The target is a bacterial DUF6434 domain-containing protein, possibly a single domain of the full chain, and the binder is an antibody Fv.

Target sequence: MNKDQKTSPENINWHSATLTRETPITESYKHTQNVRRFMKLQCGEHFKFNRDFMSWIKNGTPKTLGDVADQWLHQEMTNKK

Starting design: VH: QVQLQQSGSELVRPGASVKLSCKASGYTFTSYYMHWVKQRPGQGLEWIGTIITKYRFAYYDEKFKNKATLTVDTSSSTAFMQLSSLTSEDSAVYFCTRADRGSTPGLDFAYWGQGTLVTVSA VL: QAVVTQESALTTSPGETVTLTCRSSTGADLDNHLANWVQEKPDHFFTGLIGDTNNRLPGVPARFSGSLIGHKAALTITGAQTEDESVYFCALSDGPRAVFGGGTKLTVL

The two are predicted to dock like this:
């Protein structure tokens, strides 16, 4: 995480910005390779987007990328035996 | 100020179980994962597992999957680790540890409890 | 399961720059993994030094830095001090999962 800096939420370049758990999910959010890389670091090598999860990210429920990561991990655990 | 206060040392018999506690203070308990780490005398560190405190789910190293069970009581801001079917190999100091505020979730080991000594003796 | 390898021991002198390394047996894991560094002080006190590969944790002296060098994670002490004589553990993380290395005993003479 870039703990020294936080830019304005509307100025996030989702393709290149340093992403952290506290990065807000704004209306500019895009499912970029930069985001995928962040999610793999947070959730593990096997992380993958799917259509329902991508729709959920943009529906207003998660406030930060940390919320997104924790939800994915939670769903993974509830689907495992 | 972040504090992780662990329960006192345990002297237990082989085959028994023990439940260790780690009481957290100085921060919002459910905002951080809690790691558990083992150190045998004269040995290095072994990661046992990590519990996602918000959702009460844990990840384990394969060798501890059938040995350790991680739980939490969010109302008392306390993490627990139960060790089952104890053998002499389980004699060690056990630590709870938490990441720093600005870090990737659950991956660094910024703050440490003081450790709980478990001795398994016939 | 991956094995995390560190130098068993290193010797340096006060004022010298020393680099400790940490690698996974699989090698490929470093692209999607984070390296963490922990110091074991003589009284069996553990403190975090580096998180997220290169993030110096609170209270850690500026002489400590983390980086990637090739396919290894590295802890560099620029201008080692006698109090830096300790055991240093690396942990490589894959999401919420982690593996510790065996630790490096650093001697400062």

Residues are numbered sequentially along each chain, not by an antibody scheme. None of these binders has been made or tested, so every structure and binding effect is a prediction.

The starting design meets two helical stretches of the target. Along one, heavy-chain Tyr33, Tyr55, Phe57 and Tyr59 cover the surface from Asp70 to Met77. At the other, light-chain Leu34 rests on Leu41 and heavy-chain Pro105 on Gln42. Light-chain Pro96 spans the two, touching Cys43 and Leu73, while heavy-chain Arg101 forms a salt bridge with Glu22.

## Design 1: an amide in CDR-L3

Problem: What does light-chain Gly95→Asn do to the starting design?

Solution: It ranks far worse. The glycine lightly brushes target residues Lys40 through Gly44, and with asparagine no reliable pose emerges. A polar amide may be hard to accommodate here, though that is only an inference. The starting design remains the working design.

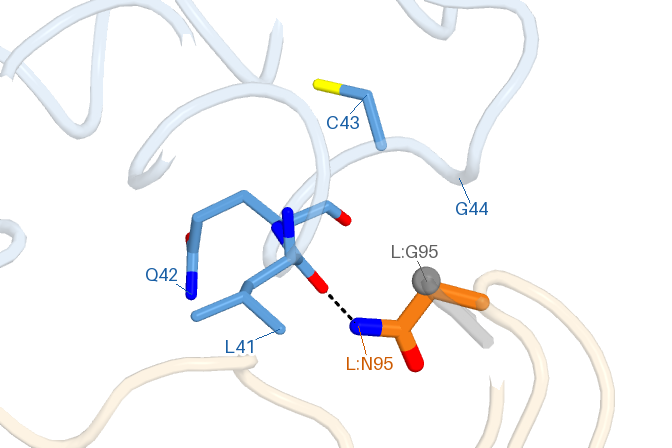
Light-chain Gly95→Asn near target Leu41, Gln42, Cys43 and Gly44, with the old side chain gray, the new one orange and target residues blue. Each close-up shows one of several predicted models, with close polar atoms joined by dashes; the text counts only contacts that most of the models share.

## Design 2: removing an acid

Problem: How does light-chain Asp94→Thr fare?

Solution: The modelled interaction gets weaker, and the aspartate stays. It hydrogen-bonds to the backbone of target Glu45, whereas threonine simply rests against Gly44. A new backbone hydrogen bond between light-chain Gly95 and target Leu41 apparently does not compensate.

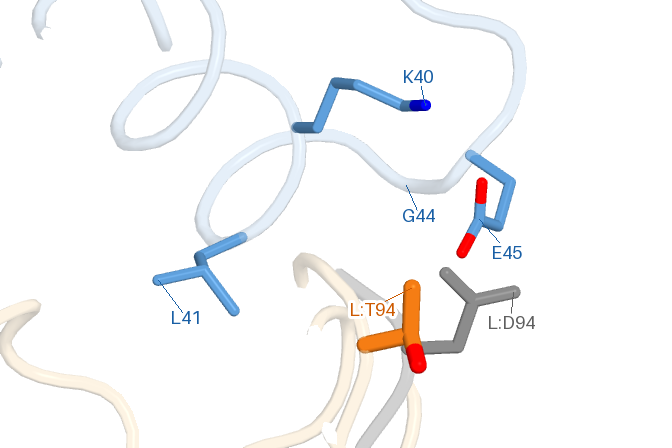
Light-chain Asp94→Thr near target Lys40, Leu41, Gly44 and Glu45.

## Design 3: from ring to branch

Problem: What follows from heavy-chain Tyr55→Ile?

Solution: The design ranks better and becomes the working design. Isoleucine keeps tyrosine's packing on target Asp70 and His74 but gives up its hydrogen bond to Gln71. The binder shifts, bringing light-chain Pro96 and Arg97 onto target Met77.

Three other links disappear: heavy-chain Tyr59 with Leu73, heavy-chain Arg101 with Glu22, and light-chain Asp94 with Glu45. The new nonpolar packing may outweigh these losses.

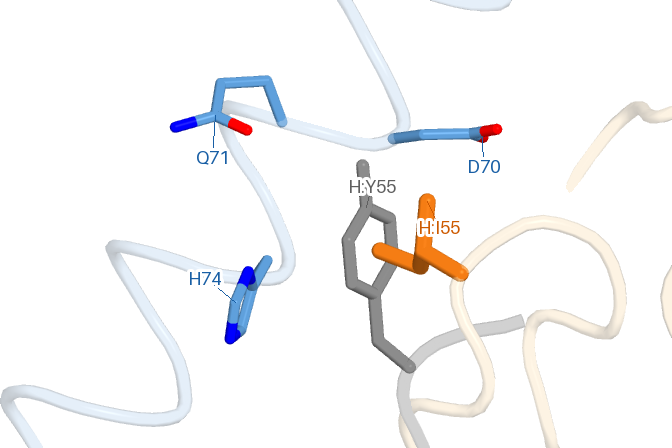
Heavy-chain Tyr55→Ile near target Asp70, Gln71 and His74.

## Design 4: an amide in CDR-H2

Problem: What is the effect of heavy-chain Phe57→Asn?

Solution: The predicted effect is strongly negative, so phenylalanine is retained. Its ring lies against target His74 and Met77, while the asparagine version cannot be placed with confidence. A short, polar side chain probably cannot replace that broad nonpolar surface.

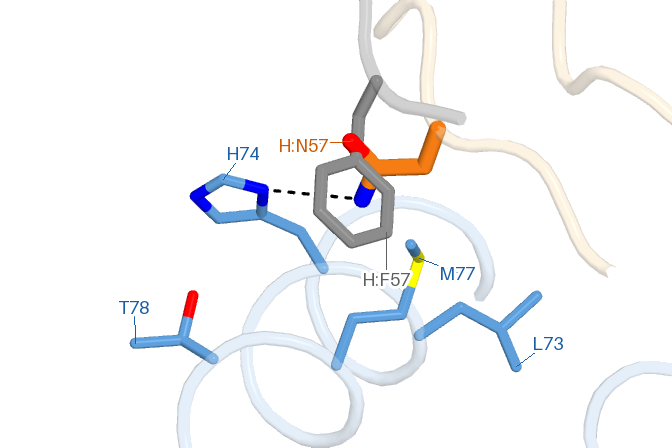
Heavy-chain Phe57→Asn near target Leu73, His74, Met77 and Thr78.

## Design 5: a larger residue in CDR-L1

Problem: How does light-chain Leu34→Trp compare with the working design?

Solution: It ranks about the same and is not adopted. In the current pose the leucine only grazes target Leu41, and tryptophan finds no consistent partner. There seems to be little contact to lose, and the added bulk supplies none.

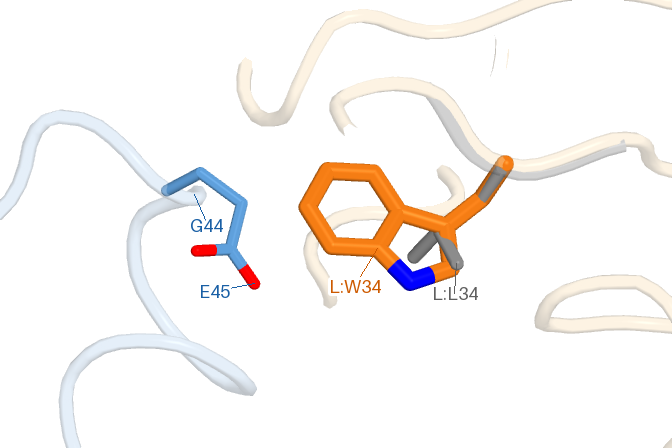
Light-chain Leu34→Trp near target Gly44 and Glu45, with the old binder overlaid on the new pose.

## Design 6: changing polarity

Problem: What happens with heavy-chain Ile52→Asn?

Solution: The modelled interaction gets much weaker, and isoleucine stays. Its packing on target Asp70 and Leu73 gives way to a hydrogen bond with Asp70. As the binder moves, heavy-chain Tyr59 reaches Leu73, but heavy-chain Tyr33 loses its packing on Arg21 and Asp70, and light-chain Pro96 leaves Met77. Even beside an acidic residue, a hydrogen bond appears to be a poor substitute for a close nonpolar fit.

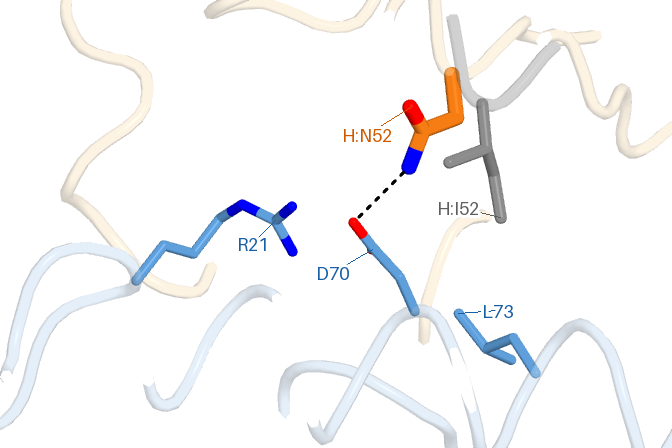
Heavy-chain Ile52→Asn near target Arg21, Asp70 and Leu73.

## Design 7: an acid in CDR-H3

Problem: What does heavy-chain Thr104→Glu change?

Solution: The predicted effect is neutral, and threonine remains. It skims target Gln42, while the longer glutamate skims Thr18 and Thr20 as well, without forming a salt bridge. Heavy-chain Pro105 gains packing on target Phe38, to no evident benefit.

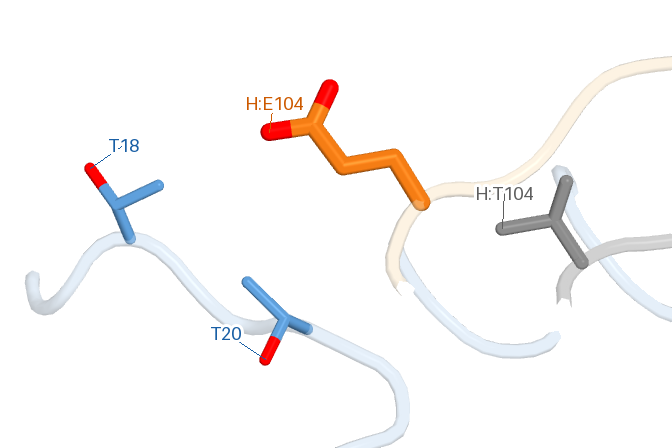
Heavy-chain Thr104→Glu near target Thr18 and Thr20, with the old binder overlaid on the new pose.

## Design 8: a ring in CDR-L3

Problem: What comes of light-chain Gly95→Phe?

Solution: The ranking hardly moves, so glycine is kept. Where glycine brushes target Leu41, Gln42 and Gly44, the ring packs on Cys43, Leu73 and Met77. The pose adjusts, and heavy-chain Tyr33, heavy-chain Pro105 and light-chain Pro96 lose packing on Arg21, Gln42 and Cys43 respectively. Gains and losses seem to cancel.

Since this much larger residue is tolerated, size alone is unlikely to explain the asparagine result, although heavy-chain position 55 has changed in between.

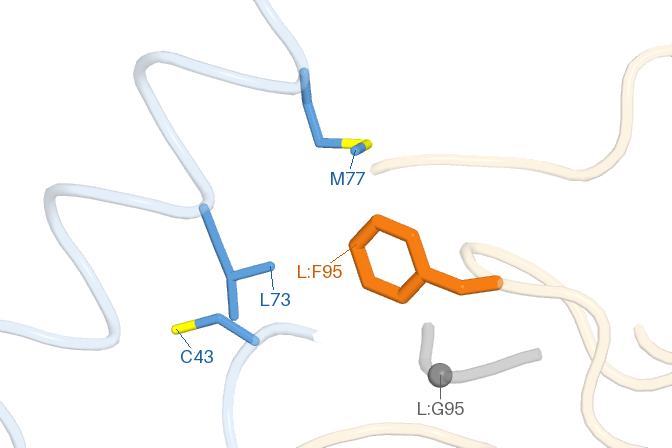
Light-chain Gly95→Phe near target Cys43, Leu73 and Met77, with the old binder overlaid on the new pose.

## Design 9: removing a positive charge

Problem: How is heavy-chain Lys54→Gln expected to affect binding?

Solution: It is expected to hurt and is set aside. Lysine forms a salt bridge with target Asp67, whereas neutral glutamine makes no lasting contact. The binder shifts, and although heavy-chain Thr104 settles on Gln42, light-chain Pro96 and Arg97 both leave Met77. The charge pair plausibly helps hold the whole Fv in position.

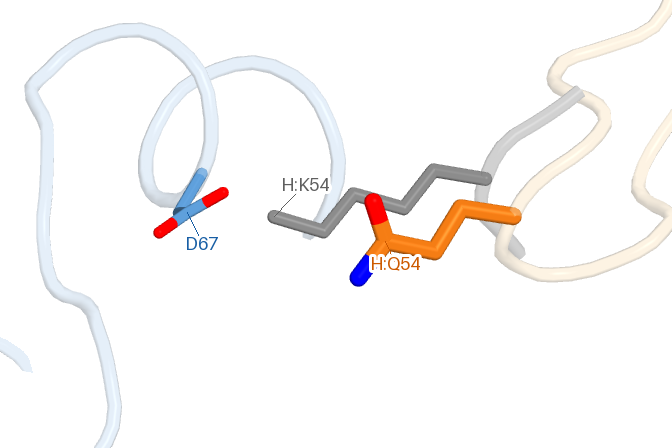
Heavy-chain Lys54→Gln near target Asp67.

## Design 10: a smaller residue in CDR-L3

Problem: Where does light-chain Pro96→Ala rank?

Solution: It comes out roughly level, and proline stays. Proline packs on target Cys43, Leu73 and Met77, all of which alanine only just reaches. The pose changes, and heavy-chain Pro105 also loses its packing on Gln42. The contacts do not explain why this costs so little.

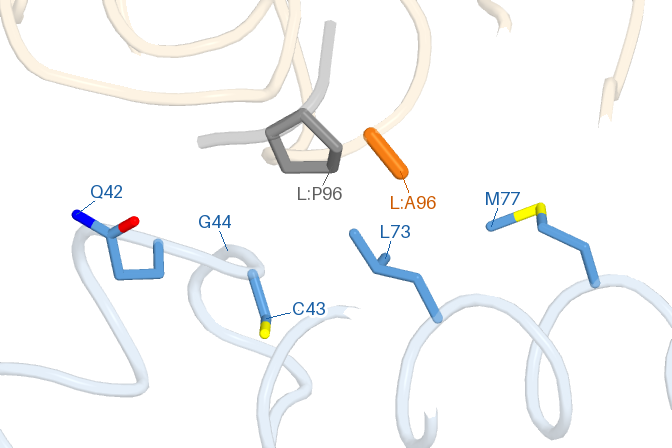
Light-chain Pro96→Ala near target Gln42, Cys43, Gly44, Leu73 and Met77.

## Design 11: the CDR-H3 proline

Problem: What does heavy-chain Pro105→Ser do?

Solution: The modelled interaction gets stronger, making this the new working design. Proline packs on target Gln42, while serine merely grazes Leu41 and Gln42. In the shifted pose, however, neighbouring heavy-chain Thr104 packs on Phe38 and Leu41 and makes a backbone hydrogen bond to Gln42. Light-chain Arg97 leaves Met77.

Proline restricts the backbone, so replacing it may free the loop to seat Thr104.

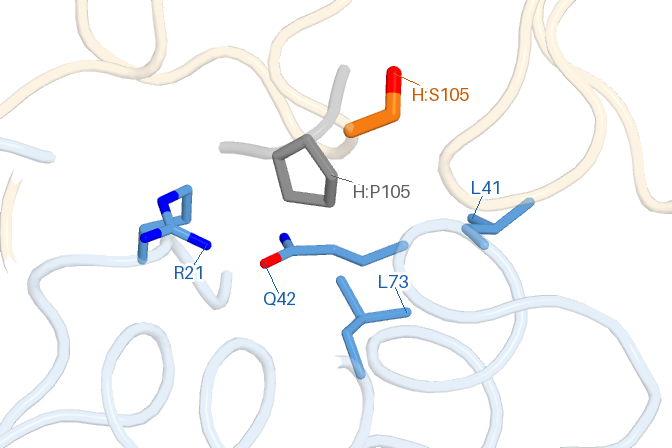
Heavy-chain Pro105→Ser near target Arg21, Leu41, Gln42 and Leu73.

## Design 12: the base of CDR-H3

Problem: What is the result of heavy-chain Ala99→Met?

Solution: The design ranks worse, and alanine is retained. Neither residue touches the target consistently, yet the pose moves. Heavy-chain Ile52 and Tyr59 gain packing on target Leu73, and Tyr59 also hydrogen-bonds to its backbone. Meanwhile heavy-chain Thr104 loses Phe38 and Leu41, and light-chain Pro96 loses Met77. Bulk at the loop's base may displace the residues farther along it.

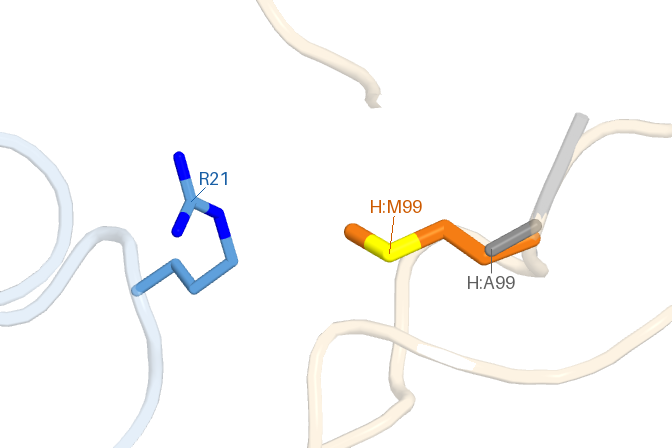
Heavy-chain Ala99→Met near target Arg21.

## Design 13: from branch to ring

Problem: How does heavy-chain Ile55→Phe perform?

Solution: Predicted binding is essentially unchanged, so isoleucine stays. By now it packs only on target His74, and phenylalanine adds Asp70 and Gln71. Heavy-chain Lys54 gains packing and a salt bridge with Asp70. In exchange, heavy-chain Ile52 leaves Asp70, and the hydrogen bonds from heavy-chain Tyr33 to Arg21 and Thr104 to Gln42 disappear.

A ring is acceptable here, suggesting that the original tyrosine's drawback was its hydroxyl, though CDR-H3 now differs too.

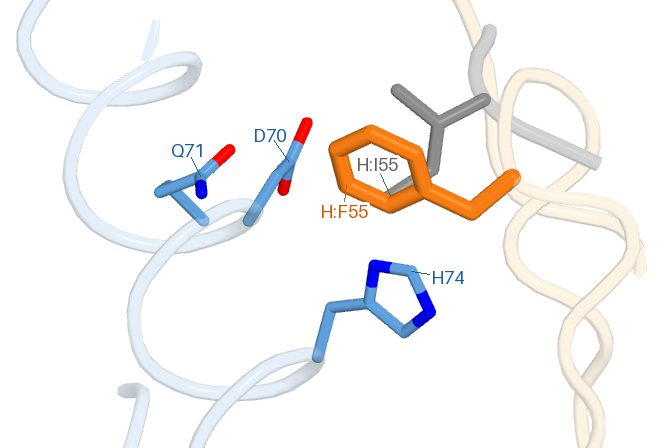
Heavy-chain Ile55→Phe near target Asp70, Gln71 and His74.

## Design 14: a longer residue in CDR-H3

Problem: What effect does heavy-chain Ser103→Met have?

Solution: The predicted effect is negative, and the mutation is dropped. Serine lightly touches target Arg21, while methionine packs on Gln42, and heavy-chain Tyr33 gains Leu73. These added contacts leave the decline unexplained, a reminder that more contact need not mean a better design.

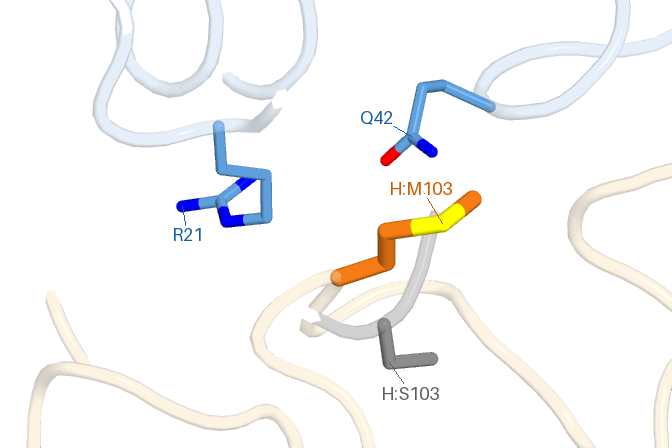
Heavy-chain Ser103→Met near target Arg21 and Gln42.

## Design 15: one acid for another

Problem: What follows from light-chain Asp31→Glu?

Solution: It ranks much like the working design, which stands. Aspartate has only a glancing contact with target Leu41, and glutamate has no regular partner. Keeping the same charge at the interface's edge presumably disturbs little.

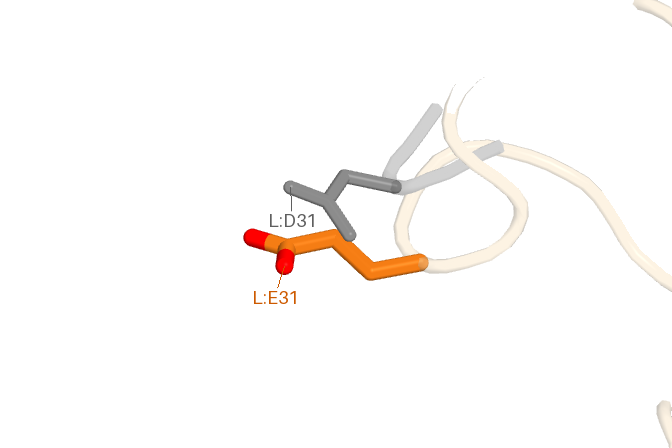
Light-chain Asp31→Glu, with no target residue near enough to draw.

## Design 16: from charge to ring

Problem: How does heavy-chain Arg101→Tyr fare?

Solution: The modelled interaction holds about steady, and arginine remains. It has no stable target contact in this pose, whereas tyrosine packs on Glu22. Heavy-chain Tyr33 gains a hydrogen bond to Gln42, and the backbone of heavy-chain Gly102 gains one to Glu22. Heavy-chain Thr104 loses its bond to Gln42, which may offset the additions.

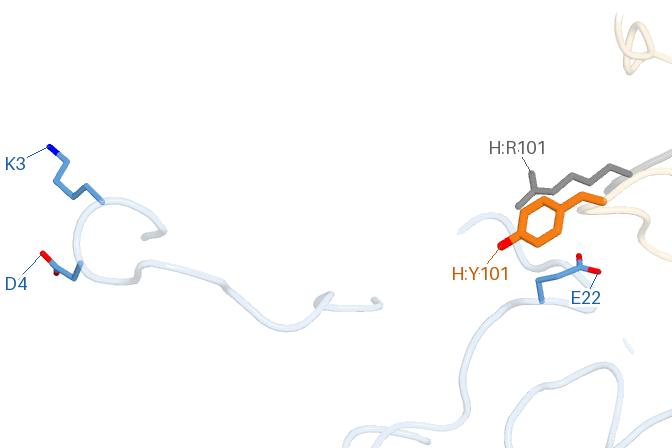
Heavy-chain Arg101→Tyr near target Lys3, Asp4 and Glu22.

## Design 17: a sulfur-containing side chain

Problem: What happens with heavy-chain Phe57→Met?

Solution: It is expected to hurt, so phenylalanine stays. Methionine preserves the packing on target His74 and Met77 and adds Leu73. Heavy-chain Tyr59 also reaches Leu73, and heavy-chain Ser103 forms a backbone hydrogen bond with Arg21. However, heavy-chain Thr104 loses both its Leu41 packing and its Gln42 bond, and light-chain Pro96 leaves Met77.

Taken with the larger penalty for asparagine, this suggests that nonpolar character matters here and a rigid ring fits better than a flexible chain.

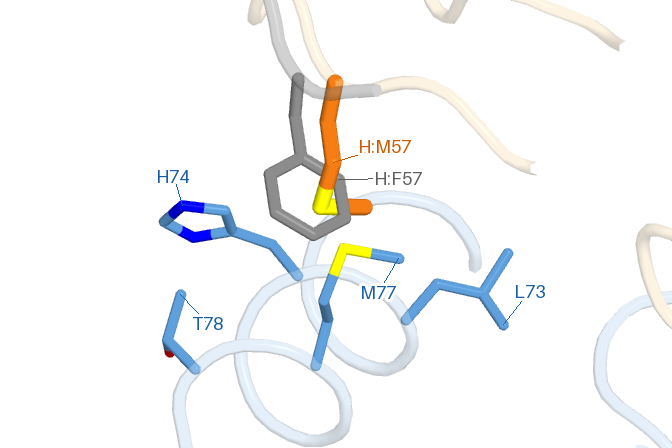
Heavy-chain Phe57→Met near target Leu73, His74, Met77 and Thr78.

## The resulting antibody

The best overall is Design 11, carrying heavy-chain Tyr55→Ile/Pro105→Ser. It ranks far better than the starting design, and its interface is predicted with moderate confidence.

Final sequence: VH: QVQLQQSGSELVRPGASVKLSCKASGYTFTSYYMHWVKQRPGQGLEWIGTIITKIRFAYYDEKFKNKATLTVDTSSSTAFMQLSSLTSEDSAVYFCTRADRGSTSGLDFAYWGQGTLVTVSA VL: QAVVTQESALTTSPGETVTLTCRSSTGADLDNHLANWVQEKPDHFFTGLIGDTNNRLPGVPARFSGSLIGHKAALTITGAQTEDESVYFCALSDGPRAVFGGGTKLTVL

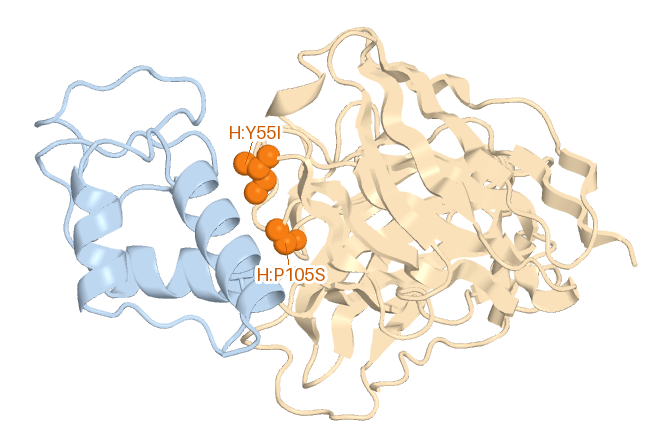
The whole final complex, with the target pale blue, the binder pale orange and the side chains of heavy-chain Tyr55→Ile/Pro105→Ser as orange spheres.

## What this target wants

Along the target helix from Asp67 to Met77, the predictions favor nonpolar packing supported by a few polar links. On the heavy chain, that means a positive Lys54 opposite Asp67, a nonpolar Ile52 against Asp70, isoleucine or phenylalanine at 55 against His74, and an aromatic Phe57 over His74 and Met77. Heavy-chain Tyr33 hydrogen-bonds to Arg21 and Asp70, and Tyr59 rests on Met77, though neither is varied here.

At the other helix, they favor serine over proline at heavy-chain 105, with Thr104 seated against target Phe38, Leu41 and Gln42. Light-chain Leu34 and Pro96 complete the interface, but each tolerates the replacement tried.

The predictions argue most strongly against asparagine at heavy-chain 52 or 57 or light-chain 95. They also disfavor methionine at heavy-chain 57, 99 or 103, glutamine at heavy-chain 54 and, in the starting pose, threonine at light-chain 94. Judge each new contact together with what it displaces elsewhere.